Side-chain swaps in an antibody Fv against Blastocystis ribosomal protein S19

The target, ribosomal protein S19 from Blastocystis (possibly one domain of it): MKNNYYDLILYQNILQNKKNLKTFKRNTIILPEFVDKIIYIYNGMQFRKIKITNQMIGTKIGQYCPTRKICKHKKN

The starting Fv: VH: QVQLQQPGAELVKPGASVKLSCKASGYTFTNYLMHWVKQRPGRGLEWIGRIFPGNGEAKYNEKFKSKATLTVDKPSSTAYMQLSSLTSEDSAVYYCARTEYFRGGALAYWGQGTTVTVSS VL: QAVVTQESALTTSPGETVTLTCRSSTGAVAKRYLANWVQEKPDHLFTGLIGGTSIRLPGVPARFSGSLIGNKAALTITGAQTEDEAIYFCALKGKYYFVFGGGTKLTVL

Backbone model:
Amino acid sequence: MKNNYYDLILYQNILQNKKNLKTFKRNTIILPEFVDKIIYIYNGMQFRKIKITNQMIGTKIGQYCPTRKICKHKKN
Amino acid sequence: QVQLQQPGAELVKPGASVKLSCKASGYTFTNYLMHWVKQRPGRGLEWIGRIFPGNGEAKYNEKFKSKATLTVDKPSSTAYMQLSSLTSEDSAVYYCARTEYFRGGALAYWGQGTTVTVSS
Amino acid sequence: QAVVTQESALTTSPGETVTLTCRSSTGAVAKRYLANWVQEKPDHLFTGLIGGTSIRLPGVPARFSGSLIGNKAALTITGAQTEDEAIYFCALKGKYYFVFGGGTKLTVL
């Protein structure tokens, strides 16, 4: 399966109220069921802890967990 | 291909109960939420509730908590909704609908509906 | 509980662009919901069109698009066709539930 816009295992774990929610799929669209959950998102190096809020609904989960190569040069 | 099969009609008496069925095929039944929706003429659509067949957990619209009970039978891939203490207000078309998660949790697949008629 | 409001009826012509809207009584739609759009044709034939506010479902013609316009969700039909005459329901998806609008009857003359 090459669909990067959802993580079926993550979603099923959320529905079952399981702990230790993790995903490698950064393009996963945040659904309302995710709100108030703590999800660990892989950035290529480690998992980063993110608490999901209402304002995040409909956006990609990975935008809250930048890849480990964050460019810091040329701040203006 | 995803299919949701519902009986076409049920004729029931006031005060009785009815159990509506929704037989699913074309996908793994236990992986997706099943929703139930009521349609009365001129009244639009009302969300009744949903059930996760993987663990049997149901959530209900508060309006329907004392009216509807959602269950599943995993071996037959069939979802059920029981309606109790029927009145004329329960005469409606009832649909099951399955979500499509990779498209924002949309109600993508609908049964053709069961028309329930509560006759005095 | 939120009240979801849609235009009761709209009339358009073949080839025209028409936009249907969906408003929540609780404020901006995007704040709590993903908008979904469902089409009803005669004999209770329901077909999902849009989920996730803007994502077309498989087999839905490209002339249908979903968006946010201010505090509302919107369904736009670009180049309406006579077969698009139907009732369109907005379904706002919350945490575990949907709230439906009253439906918009679209007439294509």
């Amino acid at each position: 399966m090459k669909n990067n816009y959802y993580d079926l295992i993550l979603y099923q774990n959320i529905l079952q109220n399981k702990k230790n929610l993790k995903t490698f799929k950064r393009n996963t669209i945040i659904l309302p069921e995710f709100v108030d959950k703590i999800i660990y998102i892989y950035n290529g190096m480690q998992f980063r802890k993110i608490k999901i809020t209402n304002q995040m609904i409909g956006t990609k989960i990975g935008q809250y967990c930048p890849t480990r190569k964050i460019c810091k040069h040329k701040k203006n | 291909q995803v299919q949701l099969q519902q009986p076409g009609a049920e004729l029931v008496k006031p005060g009785a109960s009815v159990k509506l069925s929704c037989k699913a095929s074309g996908y793994t039944f236990t992986n997706y939420l099943m929703h139930w929706v009521k349609q009365r003429p001129g009244r639009g659509l009302e969300w009744i509730g949903r059930i996760f067949p993987g663990n049997g957990e149901a959530k209900y619209n508060e309006k329907f908590k004392s009216k509807a009970t959602l269950t599943v039978d995993k071996p037959s891939s069939t979802a059920y909704m029981q309606l109790s203490s029927l009145t004329s207000e329960d005469s409606a078309v009832y649909y099951c609908a399955r979500t499509e998660y990779f498209r924002g949790g949309a109600l993508a697949y609908w049964g053709q509906g069961t028309t329930v008629t509560v006759s005095s | 509980q939120a009240v979801v409001t849609q235009e009761s009826a709209l009339t358009t012509s073949p080839g025209e662009t028409v936009t249907l809207t969906c408003r929540s009584s609780t404020g901006a739609v995007a704040k709590r919901y993903l908008a979904n759009w469902v089409q009803e044709k005669p004999d209770h034939l329901f077909t999902g069109l849009i989920g996730g506010t803007s994502i077309r479902l498989p087999g839905v013609p490209a002339r249908f698009s979903g968006s946010l316009i201010g505090n509302k969700a919107a369904l736009t039909i670009t180049g309406a066709q006579t077969e698009d005459e139907a009732i369109y329901f907005c379904a706002l998806k919350g945490k575990y539930y949907f709230v439906f609008g009253g439906g918009t009857k679209l007439t294509v003359l």

Numbering is sequential along each chain. Antibody residues are labelled VH or VL, and unlabelled residues are the target's. All structures and binding outcomes here come from computation, and nothing has been measured.

The site has two parts. VH faces Tyr6 and a helix carrying Leu8, Tyr11, Gln12, Leu15 and Gln16. VL covers a hydrophobic patch of Leu31, Pro32 and Ile57, while VL Lys93 and VL Lys95 form salt bridges with Glu33 and Asp36. Each variant is built on and compared with the reference, the best design so far.

The first variant combines VH Arg50→Lys, VH Phe52→Asn and VH Tyr101→Asn. The arginine grazes Leu15, the phenylalanine packs against Leu15 and Gln16, and the tyrosine lies on Leu8 and Tyr11. Relative to the reference, this variant is predicted to bind worse. No reliable pose emerges. Trading aromatic rings for small amides plausibly uncovers the helix's greasy face, though no single swap can be blamed.

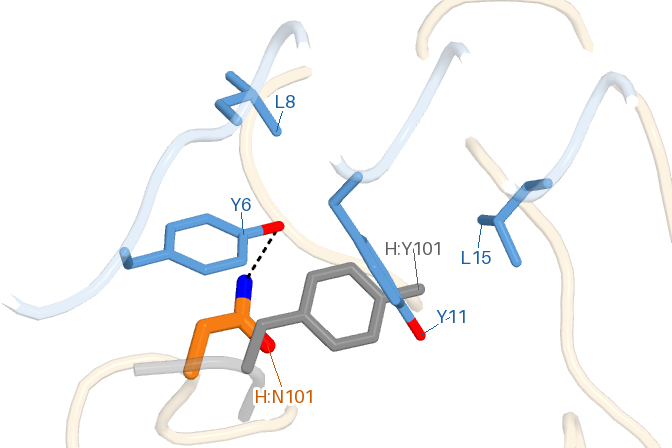
VH Tyr101→Asn near Tyr6, Leu8, Tyr11 and Leu15, with the old side chain gray, the new one orange and the target blue. Each close-up shows one of several predicted models, with close polar atoms joined by dashes; only those that persist from model to model count as bonds in the text.

Next come VH Asn31→Gln, VH Phe52→Asn and VL Gly94→Trp. VH Asn31 hydrogen-bonds to Gln12, VH Phe52 covers Leu15 and Gln16, and VL Gly94 brushes Pro32 and Glu33. The predicted outcome for target engagement is a loss, with no trustworthy pose. A longer amide, a missing ring or the bulky tryptophan could each be responsible.

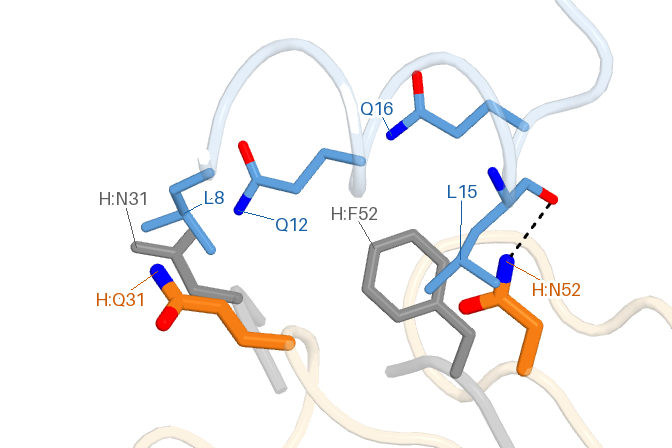
VH Phe52→Asn and VH Asn31→Gln with Leu8, Gln12, Leu15 and Gln16.

VL Tyr33→Gln replaces a ring that only skims Ile57. Here's what it does to the binder: predicted affinity stays about the same. The glutamine has no steady contact, and VL Leu34 loses Leu31. In apparent compensation, VL Arg32 packs on Ile57, and VH Asn55 and VL Lys31 hydrogen-bond to the backbones of Leu15 and Gly58, respectively.

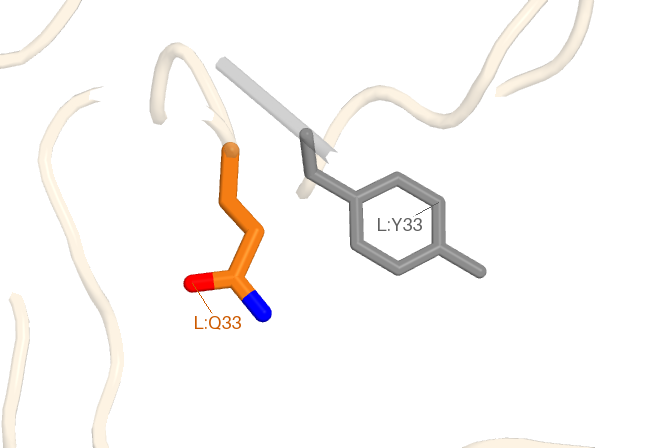
VL Tyr33→Gln, with no target residue close enough to draw.

Another variant makes VH Asn31→Lys, VH Asn55→Asp and VL Leu34→Ile. VH Asn31 bonds to Gln12, VH Asn55 lightly touches Leu15 and Gln16, and VL Leu34 sits on Leu31, Pro32 and Ile57. Once these are made, the modelled interaction is undermined, and the Fv cannot be placed confidently. New charges by the helix and altered branching on the hydrophobic patch are both possible causes.

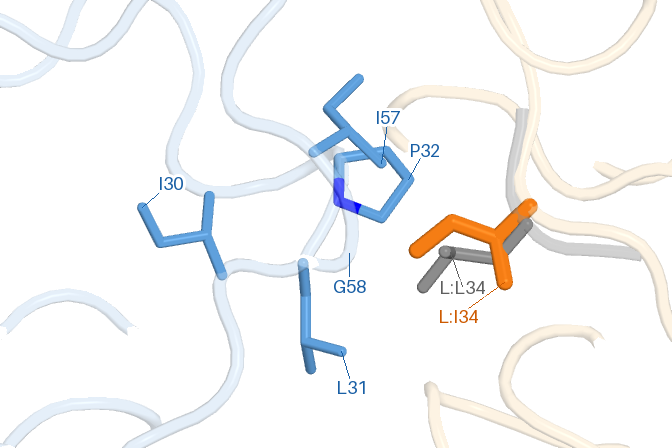
VL Leu34→Ile laid onto the earlier pose, with Ile30, Leu31, Pro32, Ile57 and Gly58.

VH Leu33→Lys changes a residue that packs on Leu15. Compared with the reference, it is expected to bind worse, and its pose is uncertain. The likely reason is that a charged group is costly to bury where two leucines met.

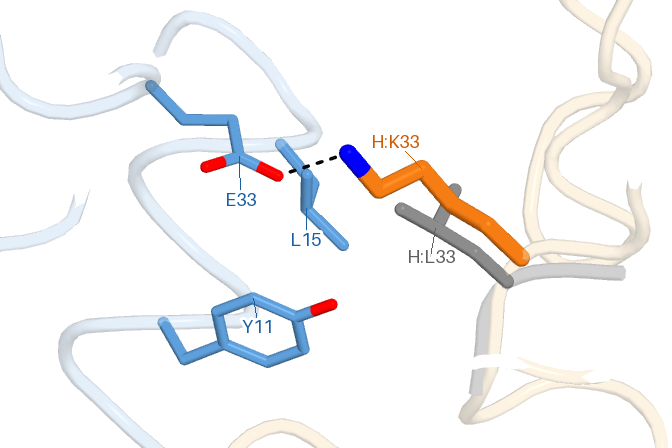
VH Leu33→Lys with Tyr11, Leu15 and Glu33.

VH Asn31→Asp, VH Phe102→Leu and VL Lys93→Arg arrive together. The asparagine bonds to Gln12, the phenylalanine packs on Tyr6, and the lysine rests on Pro32 while pairing with Glu33. The computed outcome is essentially no change. The new residues keep the Gln12 bond, Tyr6 packing and Glu33 salt bridge, which may explain the tie, though VL Arg93 does not pack on Pro32. VH Asn55 gains a bond to the Leu15 backbone, and VL Lys95 loses one to the Val35 backbone. The starting design remains the reference.

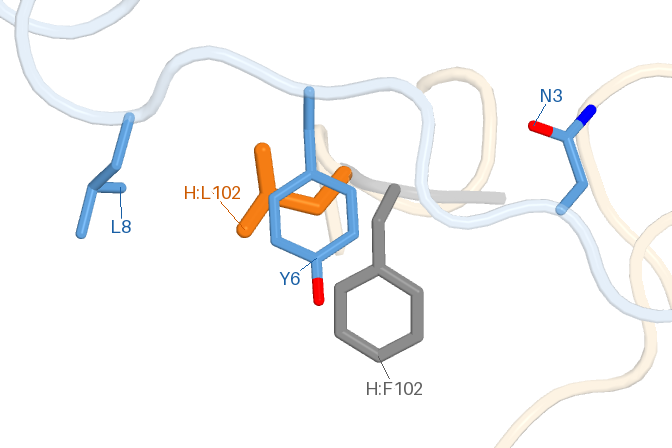
VH Phe102→Leu with Asn3, Tyr6 and Leu8.

VH Gly54→Thr adds a side chain at a CDR-H2 position with no steady target contact. This raises predicted affinity, and the variant becomes the reference. The threonine just reaches Gln12 and Gln16, and VH Tyr101 picks up Leu31. A small polar group suits those glutamines, but the contact is so light that steadying the loop may matter as much.

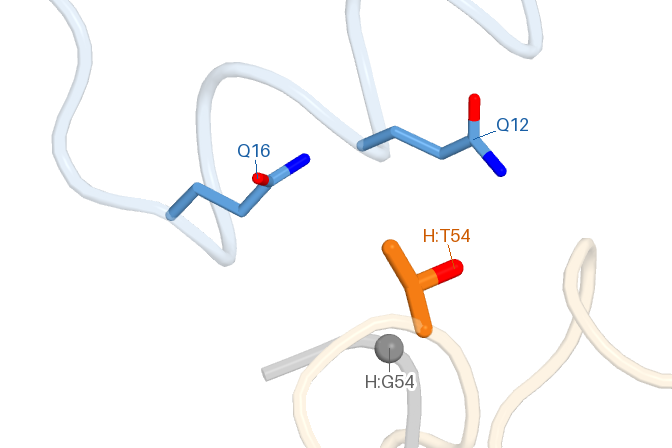
VH Gly54→Thr with Gln12 and Gln16.

VH Glu100→Met alters a CDR-H3 residue that also has no lasting contact with the target. Once it is made, the predicted interaction is severely undermined, leaving no dependable pose. Contacts don't explain this, although the glutamate may help shape its loop.

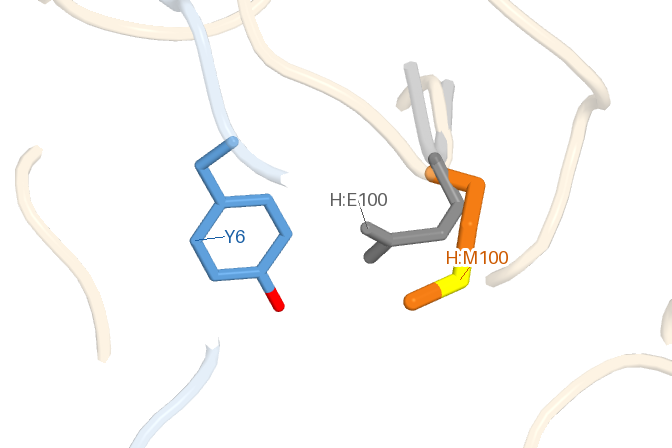
VH Glu100→Met laid onto the earlier pose, with Tyr6.

VH Asn55→Tyr enlarges a residue that grazes Gln16. Relative to the reference, it is predicted to bind far worse, and no convincing complex forms. The ring may not fit, or the turn may need asparagine, which adopts unusual backbone angles more readily.

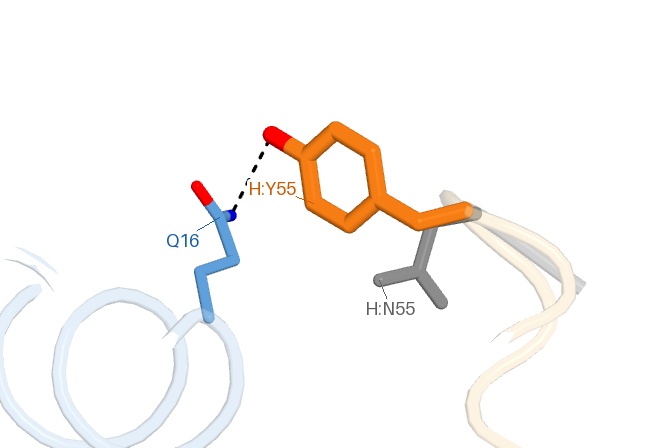
VH Asn55→Tyr with Gln16.

VH Phe102→Gly removes a ring that now packs on Tyr6, Asp7 and Leu8. The predicted outcome is an improvement, so the glycine joins VH Thr54 in the reference. It only brushes Tyr5 and Tyr6, and VH Tyr101 loses Leu31, but VH Tyr32 gains a hydrogen bond to Tyr6. Less bulk or a more flexible loop may let the neighbors settle against the target.

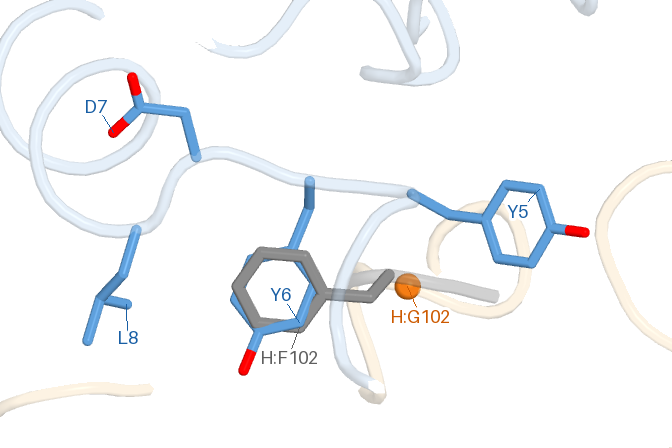
VH Phe102→Gly with Tyr5, Tyr6, Asp7 and Leu8.

VL Lys93→Arg now appears alone, replacing the lysine that rests on Pro32 and pairs with Glu33. Here it lowers predicted affinity. The arginine keeps the salt bridge and adds a hydrogen bond to Tyr11, but gives up the Pro32 packing. In these surroundings, the polar gain may not repay that loss.

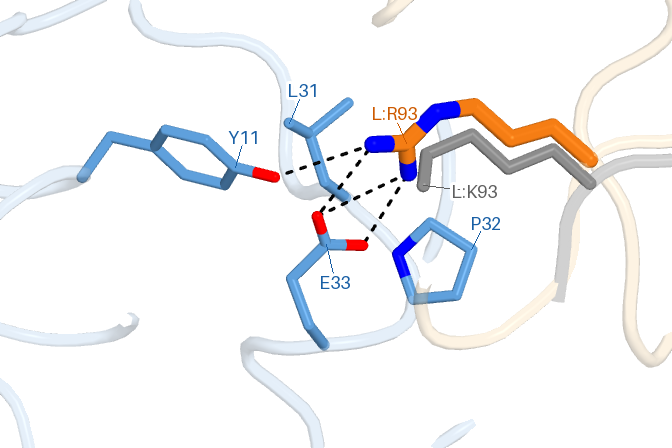
VL Lys93→Arg with Tyr11, Leu31, Pro32 and Glu33.

VH Asn31→Asp is also tried alone, where the asparagine packs on Leu8 and bonds to Gln12. Once it is made, the computed interaction is badly undermined and the pose becomes unreliable. Charge beside Leu8 could be a cost, but an earlier combination tolerated this aspartate, so the effect seems to depend on context.

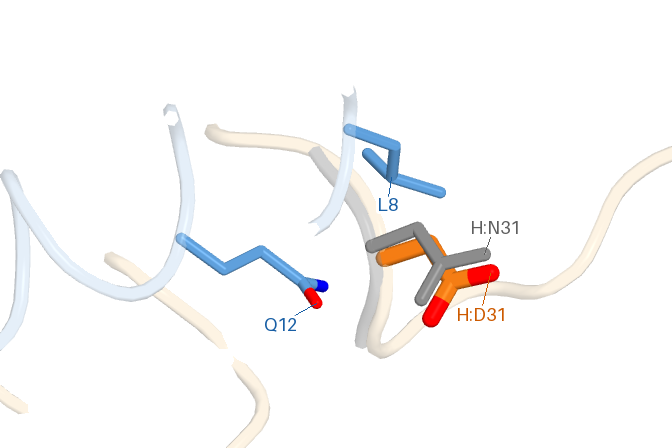
VH Asn31→Asp laid onto the earlier pose, with Leu8 and Gln12.

VL Gly94→Ala adds a methyl group where CDR-L3 skims Pro32 and Glu33. Against the reference, it is expected to bind far worse, with no credible pose. The loop may need glycine's backbone freedom or lack room for a side chain, and either would also fit the earlier tryptophan variant.

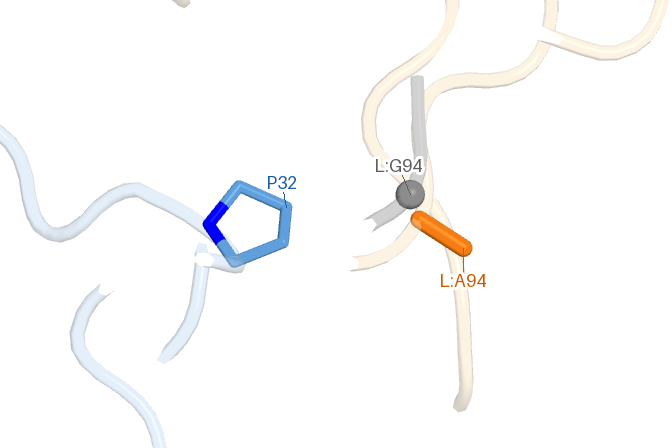
VL Gly94→Ala laid onto the earlier pose, with Pro32.

The next variant combines VH Thr99→Asp, VH Tyr101→Leu and VL Lys93→Arg. The threonine has no steady contact, the tyrosine packs on Tyr6, Leu8 and Tyr11, and the lysine meets Pro32 and Glu33. The modelled outcome is an improvement, and all three swaps enter the reference.

VH Asp99 stays off the target, VH Leu101 packs on Leu8, Tyr11 and Leu15, and VL Arg93 lies on Leu31 while keeping the Glu33 salt bridge. VH Tyr32 trades its Tyr6 bond for packing on Leu8. New backbone hydrogen bonds link VH Asn31 to Gln12 and VL Tyr96 to Glu33. Leucine plausibly fits the helix face well, but credit belongs to the set, especially since the arginine alone was unfavorable.

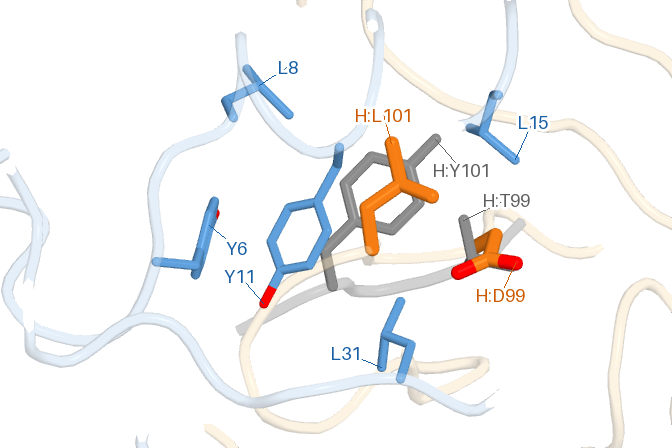
VH Tyr101→Leu and VH Thr99→Asp with Tyr6, Leu8, Tyr11, Leu15 and Leu31.

VH Phe52→Tyr, VL Leu34→Asp and VL Tyr96→Arg follow. The phenylalanine covers Gln12, Leu15 and Gln16, the leucine covers Leu31, Pro32, Ile57 and Gly58, and the tyrosine packs against and bonds to Glu33. Together the swaps sharply lower predicted affinity.

The pose shifts. VH Tyr52 stays on Leu15 and Gln16 and hydrogen-bonds to the latter, and VH Arg103 reaches Tyr6. However, VL Asp34 scarcely meets Leu31 and Ile57, VL Arg96 has no steady partner, VH Asn31 loses a Gln12 bond, and both it and VH Tyr32 leave Leu8. A carboxylate on the hydrophobic patch is a likely culprit, though it is not tested alone.

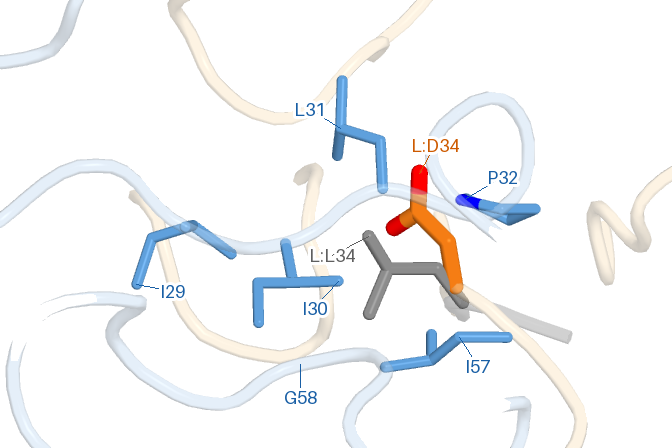
VL Leu34→Asp with Ile29, Ile30, Leu31, Pro32, Ile57 and Gly58.

VH Asn31→Asp returns on the current reference, where the asparagine packs on Leu8 and bonds to Gln12 through both side chain and backbone. Once it is made, the predicted interaction is roughly preserved. Aspartate keeps all those contacts, and VL Lys95 adds packing on Glu33. Perhaps the backbone bond makes the position more forgiving now. With no gain, the asparagine stays.

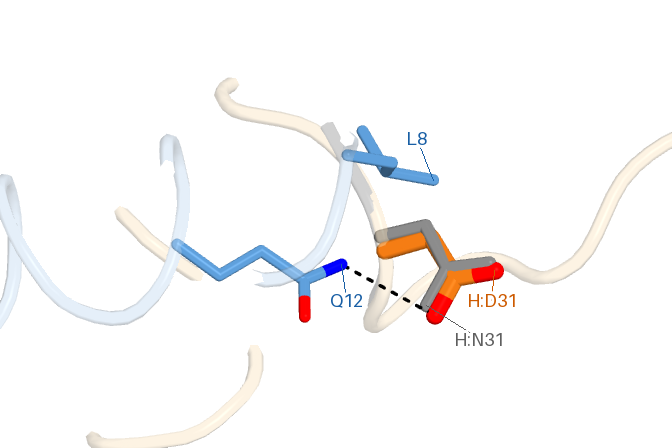
VH Asn31→Asp with Leu8 and Gln12.

VL Ile55→Asn changes a CDR-L2 residue that packs on Ile29. Relative to the reference, it is predicted to bind about the same. The asparagine only grazes Ile29, and VL Arg93 loses Leu31, suggesting that neither contact carries much weight. The swap is not kept.

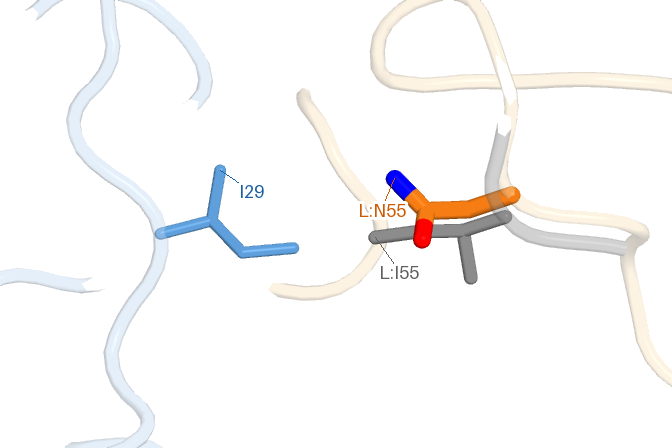
VL Ile55→Asn with Ile29.

VL Ala30→Phe puts a ring at a position with no steady target contact. The computed outcome is no real change. The ring just brushes Asn54, probably too lightly to help. VL Lys95 gains packing on Glu33 but loses its Val35 backbone bond, and VL Arg93 leaves Leu31. The reference stands.

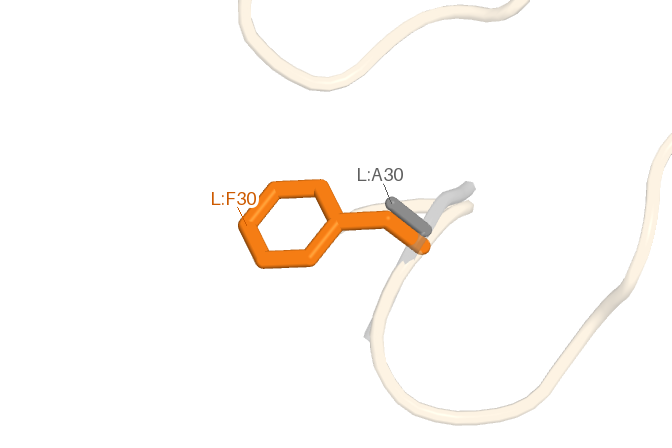
VL Ala30→Phe, with no target residue near enough to show.

The best design overall carries VH Gly54→Thr, VH Thr99→Asp, VH Tyr101→Leu, VH Phe102→Gly and VL Lys93→Arg. It is predicted to bind far better than the start, with moderate confidence in the modelled interface.

Its sequence: VH: QVQLQQPGAELVKPGASVKLSCKASGYTFTNYLMHWVKQRPGRGLEWIGRIFPTNGEAKYNEKFKSKATLTVDKPSSTAYMQLSSLTSEDSAVYYCARDELGRGGALAYWGQGTTVTVSS VL: QAVVTQESALTTSPGETVTLTCRSSTGAVAKRYLANWVQEKPDHLFTGLIGGTSIRLPGVPARFSGSLIGNKAALTITGAQTEDEAIYFCALRGKYYFVFGGGTKLTVL

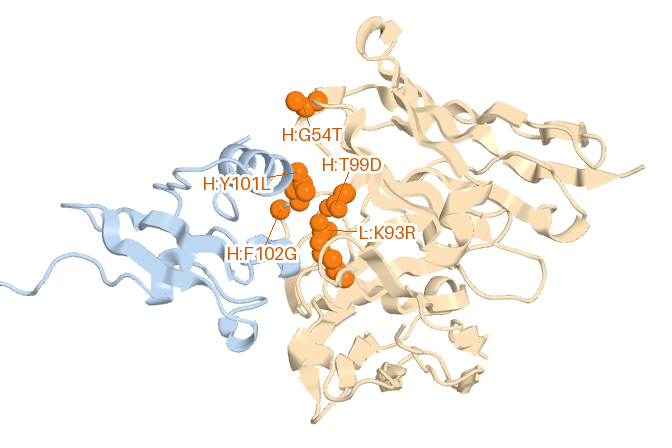
The whole final complex, with the target pale blue, the binder pale orange and side chains that differ from the start as orange spheres.

On the target's helix, the predictions favor hydrophobic cover for Leu8, Tyr11 and Leu15, supplied by VH Tyr32, VH Leu33, VH Phe52 and VH Leu101. They also favor a short hydrogen-bonding partner for Gln12 at VH 31, where asparagine is safer than aspartate, along with threonine at VH 54 and glycine at VH 102.

On the other side, they favor VL Leu34 on the Leu31, Pro32 and Ile57 patch, and a positive charge at VL 93 for Glu33, with arginine coming out ahead only alongside VH Asp99 and VH Leu101. VL Lys95 and VL Tyr96 complete this region by holding Pro32, the Val35 backbone and Glu33. VL 30, 33 and 55 look tolerant.

The predictions disfavor charged or small polar residues at the central hydrophobic contacts, although only VH Leu33→Lys shows that in isolation. They also argue against a side chain at VL 94, tyrosine at VH 55 and methionine in place of VH Glu100, even though the original residues there make little or no contact with the target.